A phenylalanine on a strand of the target, a macro domain-containing protein, marks the site considered here, with helices and loops nearby offering both hydrophobic and polar side chains. The binder is a nanobody of 120 residues. All structures and binding outcomes are predicted from models of the two proteins together, and none is measured.

Target sequence: MMKHQLGRFTIELAKGDITGLRVDAIVNAANTQLILGSGVAGAIRQRGGPSIQMECNKLAPINTGEAVITGGGSLLASFVLHAVGPIYHQYEPHKAEELLEDAVLNSLNFIRLNELKSIALPAISAGVYGFPAKKCAEIMMSACFKYIEKYSDPDSDTPVKIILCLYDQNMYDIFQKAFEWEIEKRK

Starting nanobody sequence: DVQLVESGGGLVQPGGSLRLSCAASGDTFGINLMGWYRQAPGKQRELVATIVGEDSTSYADSVKGRFTISRDNAKNTVYLQMNSLRPEDTAVYYCNAAKGGVQYRGDQYWGQGTLVTVSS

Computed backbone of the complex, before any changes:
Amino acid sequence: MMKHQLGRFTIELAKGDITGLRVDAIVNAANTQLILGSGVAGAIRQRGGPSIQMECNKLAPINTGEAVITGGGSLLASFVLHAVGPIYHQYEPHKAEELLEDAVLNSLNFIRLNELKSIALPAISAGVYGFPAKKCAEIMMSACFKYIEKYSDPDSDTPVKIILCLYDQNMYDIFQKAFEWEIEKRK
Amino acid sequence: DVQLVESGGGLVQPGGSLRLSCAASGDTFGINLMGWYRQAPGKQRELVATIVGEDSTSYADSVKGRFTISRDNAKNTVYLQMNSLRPEDTAVYYCNAAKGGVQYRGDQYWGQGTLVTVSS
């Protein structure tokens, strides 16, 4: 299991179905209309039940790069953070990277806004949205490290776990390499 | 912009009850997370309870079983029912609301606060 700790924060990798995790919040790879379609969003709809979509309907639309919170319905997670990553080829590469970073940071902001003790994120935009998997991992891992470095205040005491939950071994290996690089850069 | 106005604070004996209200007005579209914080003299502000949507609630350990947060979306109002009050619950209670998104990252909205004093 790949882990890194800075102050009260722990970043770790997991493999599996994000909707099966017992965490305070899971991140949905959302669209701007907050329609729970397929992939992670479909699993959330199926396991969480209809209340999540009903809340989303009151919040939609949101912009690419933004995130909003709903309850978790019947999920083990108490909340869902609906984060909209870019459809990669709709943007210049650097803009797509910026929007992906925004989606991650706006999701992580709910740690402070709702005092979350754990959050799990999937690979945002890497499926049908076409974000190259290696760049997706690099941007997402960098954003997680930026977040914990900004907010690793010694006065805040409650442990917080940030989990990157990857569906399959291939994506896990790609994220592991990006994770190792972030650690190496900091020695 | 969003305005939050608290009411319902006051002086109450230990073991008593109070119900706080927080009415939200203004540009309330996109607000789904609301909550109550409190600050006792000389202490840091602490979270008491949150509500997301209609019924997804969370409570600080110190108030579990005694306090209940609820909301009436038709009135844009959030409530905190406080039962079995103790002297250590004495504080100014603040209503809070938050929006998501990058441009709203620092956009928490706070009420002016309402004082709750629990003493004999």

Numbering runs sequentially along each chain and follows no antibody scheme. Substitutions are always in the binder, and each round is compared with the parent, the best design up to that point.

The first round combines p.Thr50Trp in CDR2 with p.Ala98Leu in CDR3. Thr50 hydrogen-bonds to target Asn114, and Ala98 rests against target Leu113 on the same helix. The pair is predicted to destabilize the complex severely, and no reliable binding arrangement emerges. Two enlarged side chains may crowd the helix, although their effects cannot be separated.

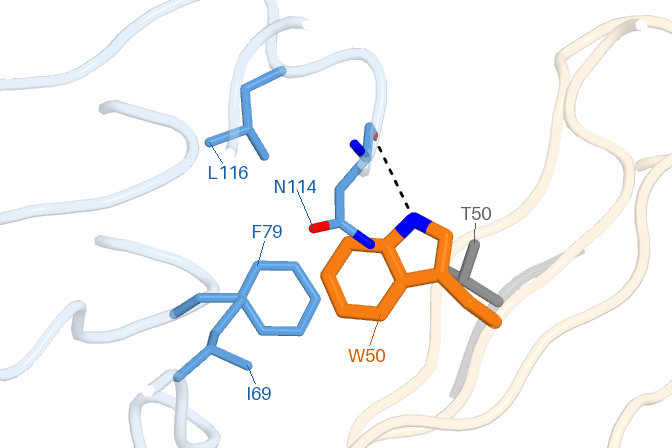
The p.Thr50Trp site, with the old side chain in gray, the new in orange, and target Ile69, Phe79, Asn114 and Leu116 in blue. Each close-up shows one of several predicted models, with close polar atoms joined by dashes; only those that persist from model to model count as bonds in the text.

Round two introduces p.Ser58His in CDR2 and p.Gly106Asp in CDR3, where neither original residue has a steady contact with the target. The result is a predicted gain, and this variant becomes the parent. His58 lies against target Glu115 and hydrogen-bonds to it, while Asp106 forms a salt bridge with target Arg112. Each supplies a complementary partner for a charged side chain, and either or both could account for the improvement.

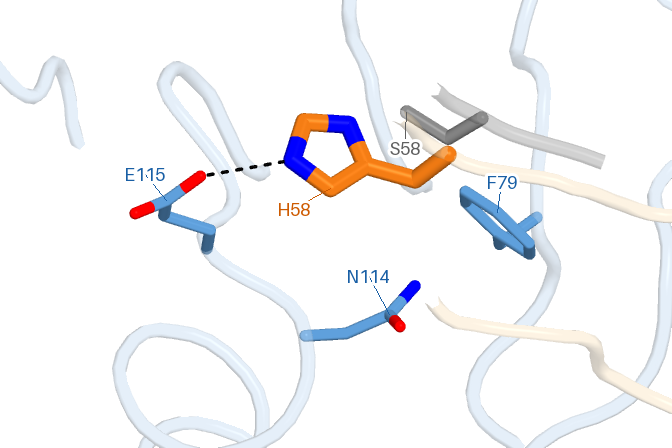
The p.Ser58His substitution beside target Phe79, Asn114 and Glu115.

In round three, p.His58Phe replaces the histidine that contacts target Glu115. A loss is predicted, so histidine stays. Phe58 only grazes target Glu115 and Lys117. It keeps an aromatic ring but cannot donate a side-chain hydrogen bond, which suggests that the polar character of histidine matters here.

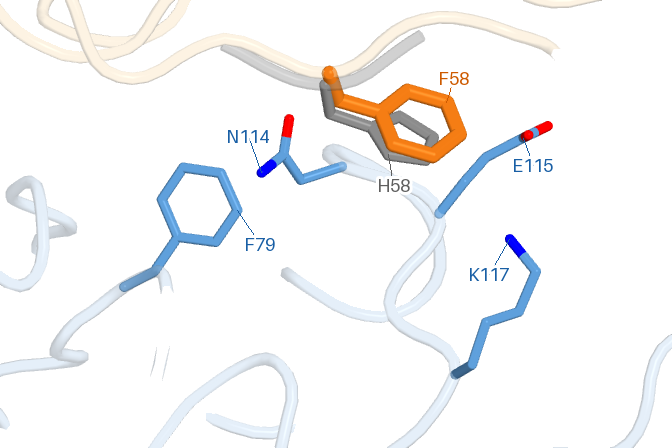
The p.His58Phe substitution with target Phe79, Asn114, Glu115 and Lys117.

Round four applies p.Val52Ile to a CDR2 residue seated on target Ile69, Thr70 and Phe79. The predicted loss is large, and the model cannot place the nanobody with confidence. Isoleucine is just one methylene larger than valine, so this strand surface probably leaves little spare room.

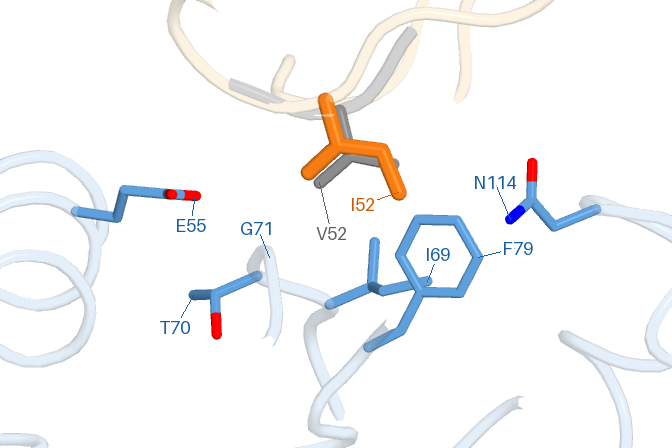
The p.Val52Ile substitution among target Glu55, Ile69, Thr70, Gly71, Phe79 and Asn114.

Round five pairs p.Gly100Ala with p.Asp107Asn, both in CDR3. Gly100 brushes target Ala67, Val68 and Phe110, whereas Asp107 has no lasting contact. Together they are predicted to stabilize the complex, and both are carried forward. Ala100 settles against target Val68, Asn107 remains unengaged, and binder Ala98 loses its contact with target Leu113. Hydrophobic contact from the new methyl group is a plausible explanation, but removing a negative charge may also contribute.

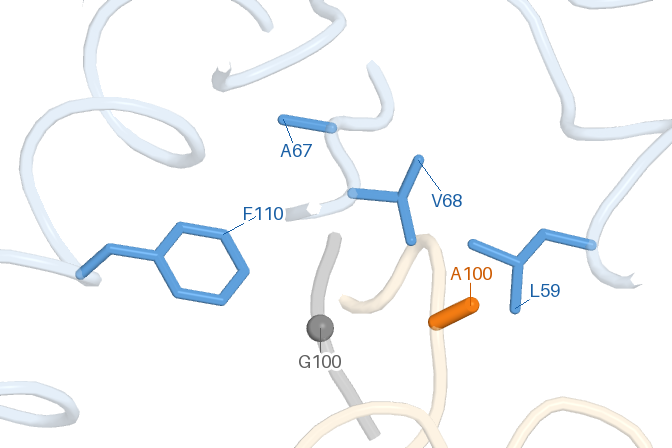
The p.Gly100Ala substitution near target Leu59, Ala67, Val68 and Phe110.

The substitutions of round six are p.Thr57Ile in CDR2 and p.Ala100Ser. Thr57 skims target Phe79, and Ala100 sits against target Val68. A large predicted loss leaves the parent in place. Ile57 finds no steady partner, and Ser100 only lightly touches target Ile62, Glu66, Ala67 and Val68. A hydroxyl may suit this largely nonpolar spot poorly, though the change at position 57 could share responsibility.

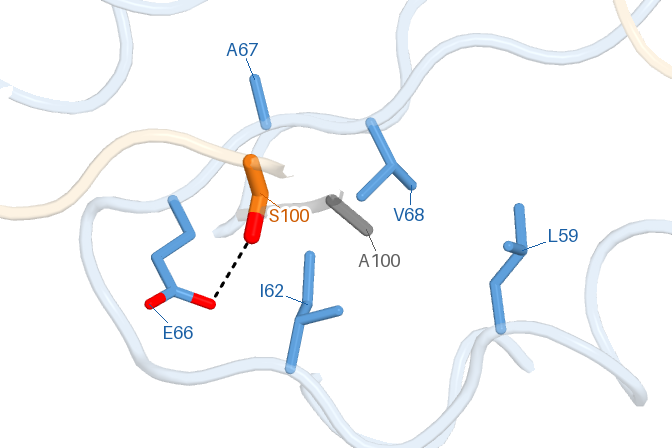
The p.Ala100Ser substitution with target Leu59, Ile62, Glu66, Ala67 and Val68.

Round seven makes p.Tyr104Val in CDR3. The tyrosine lies along target Leu105 and Asn106, and its backbone hydrogen-bonds to the latter. This substitution is predicted to destabilize the complex and is dropped. Val104 retains only the Leu105 contact. The shorter, branched side chain presumably covers less of the helix and may shift the backbone away from Asn106.

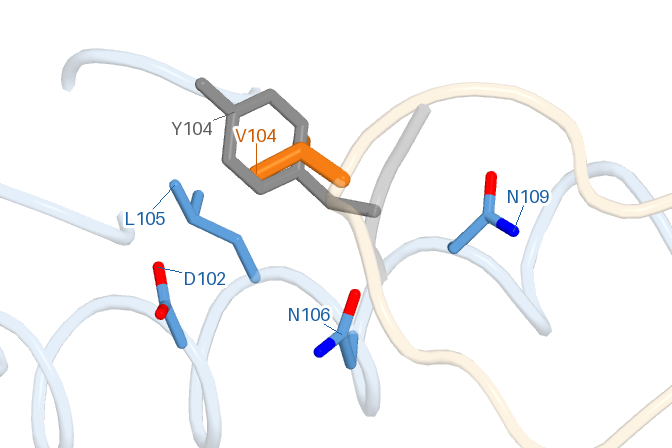
The p.Tyr104Val substitution facing target Asp102, Leu105, Asn106 and Asn109.

In round eight, p.Asn32Leu in CDR1 accompanies p.Gly101Asn in CDR3. Asn32 nestles against target Leu59, Val68 and Ile69 and hydrogen-bonds to the Ile69 backbone, while Gly101 passes close to target Glu66 and Ala67. The prediction is a large loss, with no dependable model of the complex. Leucine cannot reproduce the amide's hydrogen bond, and a side chain at position 101 may obstruct the loop's approach. Either could be enough.

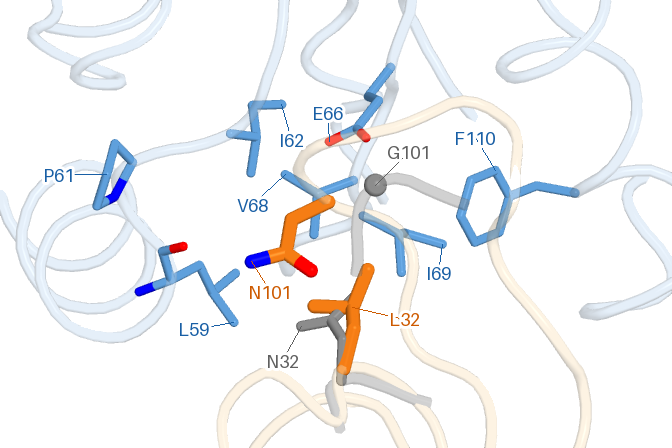
The p.Asn32Leu and p.Gly101Asn variant laid onto the parent's pose, with target Leu59, Pro61, Ile62, Glu66, Val68, Ile69 and Phe110.

Round nine joins p.Leu33Gly in CDR1 with p.Thr50Asp. Leu33 meets target Phe110 and Leu113, and Thr50 bonds to target Asn114. The combination is predicted to destabilize the complex greatly, leaving the binding mode uncertain. Glycine removes a hydrophobic side chain, and aspartate brings a charge that could be costly to bury, so there are possible causes at both positions.

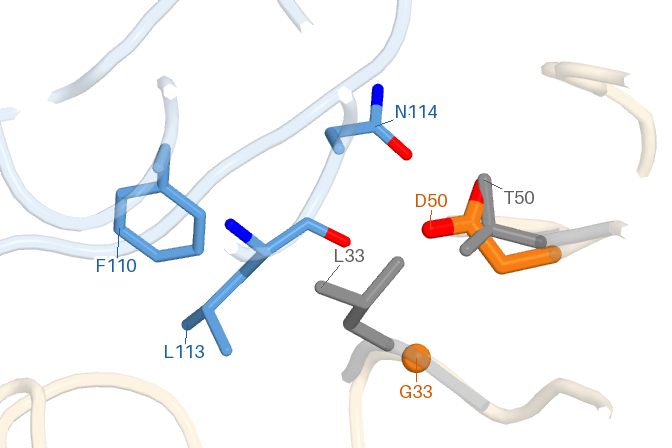
The p.Leu33Gly and p.Thr50Asp variant superimposed on the parent's pose, beside target Phe110, Leu113 and Asn114.

Round ten returns to position 98 with p.Ala98Val, the alanine now having no steady target contact. A gain is predicted, and the variant takes over as parent. Val98 reaches target Leu113, restoring the contact lost in round five, probably because its extra methyl groups bridge a small hydrophobic gap. The earlier leucine came with Trp50 and in a different parent, so it sets no firm size limit.

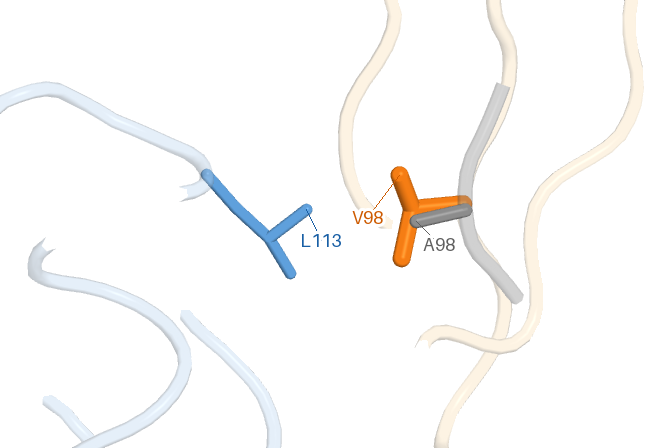
The p.Ala98Val substitution next to target Leu113.

In round eleven, p.Val52Gln alters the residue lying on target Ile69, Thr70 and Phe79. It brings a large predicted loss, and the nanobody has no well-defined placement. Glutamine is both longer and more polar than valine. Taken with the isoleucine result, this suggests a need for compactness that hydrophobicity alone cannot satisfy.

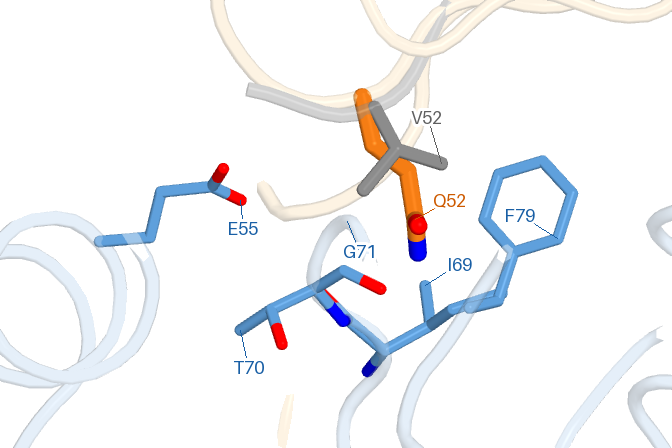
The p.Val52Gln variant overlaid on the parent's pose, with target Glu55, Ile69, Thr70, Gly71 and Phe79.

Round twelve combines p.Leu33Pro, at the contact with target Phe110 and Leu113, and p.Val52Ile, at the contact with target Ile69, Thr70 and Phe79. Strong destabilization is predicted, again without a credible binding arrangement. Proline might distort CDR1, but Ile52 alone produced a similar outcome earlier, so little can be concluded about position 33.

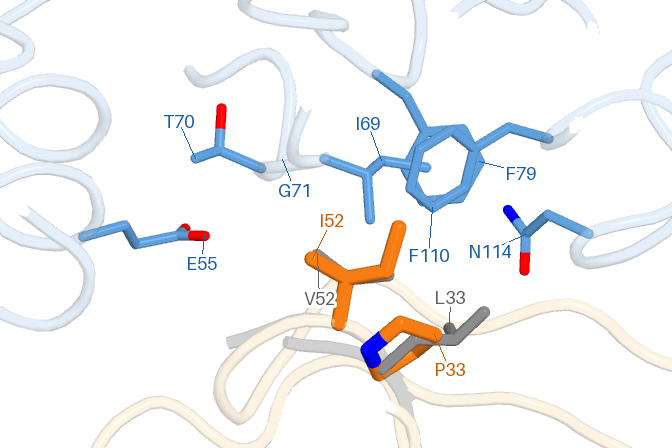
The p.Val52Ile and p.Leu33Pro variant laid onto the parent's pose, with target Glu55, Ile69, Thr70, Gly71, Phe79, Phe110 and Asn114.

Round thirteen makes p.His58Asp, where the histidine now leans on target Asn114 and Glu115 and hydrogen-bonds to the glutamate. The predicted loss is large, and the parent stands. Asp58 makes only marginal contact with target Phe79, Asn114 and Glu115. Elsewhere in the binder, Thr50 gains packing against target Asn114, and Ser56 loses its contact with Phe79. Repulsion from Glu115, added to the missing hydrogen bond, could explain why aspartate fares worse here than phenylalanine did.

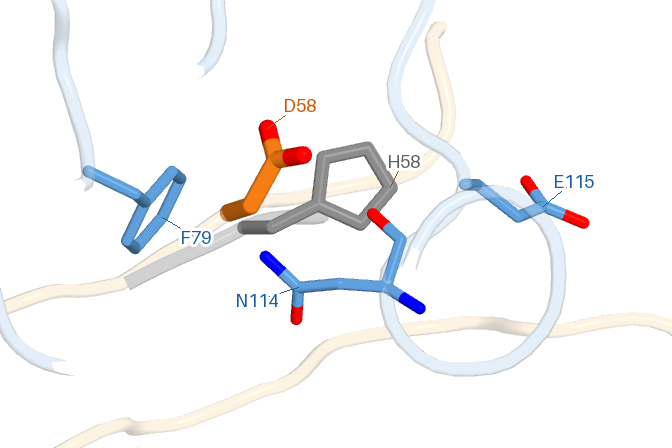
The p.His58Asp substitution beside target Phe79, Asn114 and Glu115.

In round fourteen, p.Phe29Arg in CDR1 is coupled with p.Thr50Gly. Phe29 glances off target Lys58, Leu59 and Ala60, and Thr50 hydrogen-bonds to target Asn114. These substitutions are predicted to destabilize the complex substantially. Neither new residue holds a steady contact, although binder Tyr104 gains packing with target Asn106 and a backbone hydrogen bond to Asn109. The lost bond to Asn114 is one likely cause, and a positive charge near Lys58 is another.

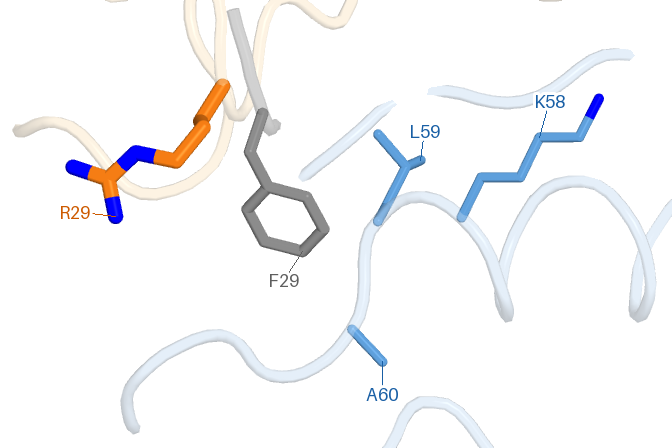
The p.Phe29Arg substitution near target Lys58, Leu59 and Ala60.

Round fifteen introduces p.Ser56His at a CDR2 residue resting on target Phe79. Predicted stability is essentially unchanged, and the parent is retained. His56 hydrogen-bonds to target Glu55 and lies against Glu55, Gly71 and Phe79, while binder Leu33 trades its contact with target Leu113 for one with Asn114. The contacts do not explain why these additions bring no net benefit.

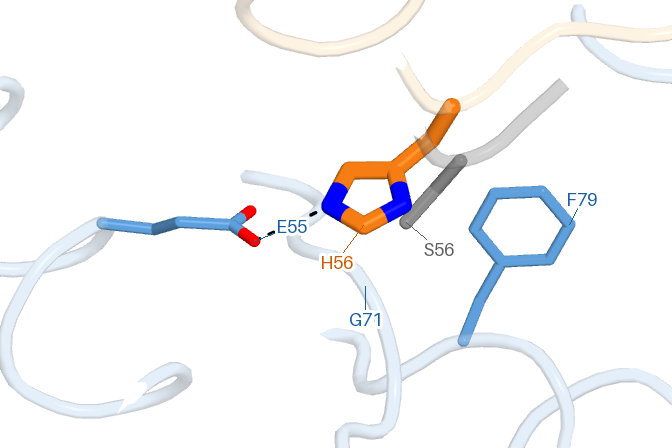
The p.Ser56His substitution with target Glu55, Gly71 and Phe79.

The best design overall is that of round ten, carrying p.Ser58His, p.Ala98Val, p.Gly100Ala, p.Gly106Asp and p.Asp107Asn. It represents a large predicted gain over the starting nanobody, and its interface is modelled with confidence.

Final nanobody sequence: DVQLVESGGGLVQPGGSLRLSCAASGDTFGINLMGWYRQAPGKQRELVATIVGEDSTHYADSVKGRFTISRDNAKNTVYLQMNSLRPEDTAVYYCNAVKAGVQYRDNQYWGQGTLVTVSS

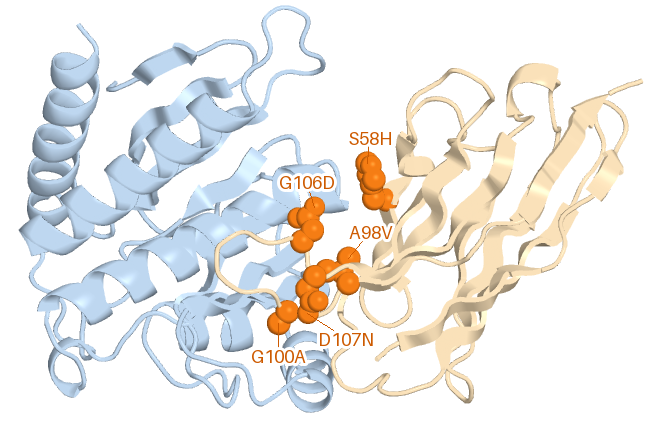
The final complex, with the target in pale blue, the binder in pale orange, and side chains that differ from the start as orange spheres.

Against this target, the predictions favor closely fitted hydrophobic contacts flanked by hydrogen bonds. The clearest preferences are for a compact valine at binder position 52 against target Ile69, Thr70 and Phe79, valine at 98 to reach target Leu113, and a neutral or positive hydrogen-bond donor, histidine among those tried, at 58 facing target Glu115. Tyrosine is preferred to valine at 104, although its contacts vary between models.

Binder Asn32 bonds to the target Ile69 backbone, Leu33 covers target Phe110 and Leu113, and Thr50 and the Gly101 backbone bond to target Asn114 and Asn106, respectively. These residues appear worth preserving, though each was changed only in combination. Ala100 and Asp106 likewise arrived in pairs, and their contacts with target Val68 and Arg112 are not among the steady ones in the final model. The predictions chiefly argue against enlarging position 52, and against placing an acidic or purely hydrophobic side chain at position 58, opposite target Glu115.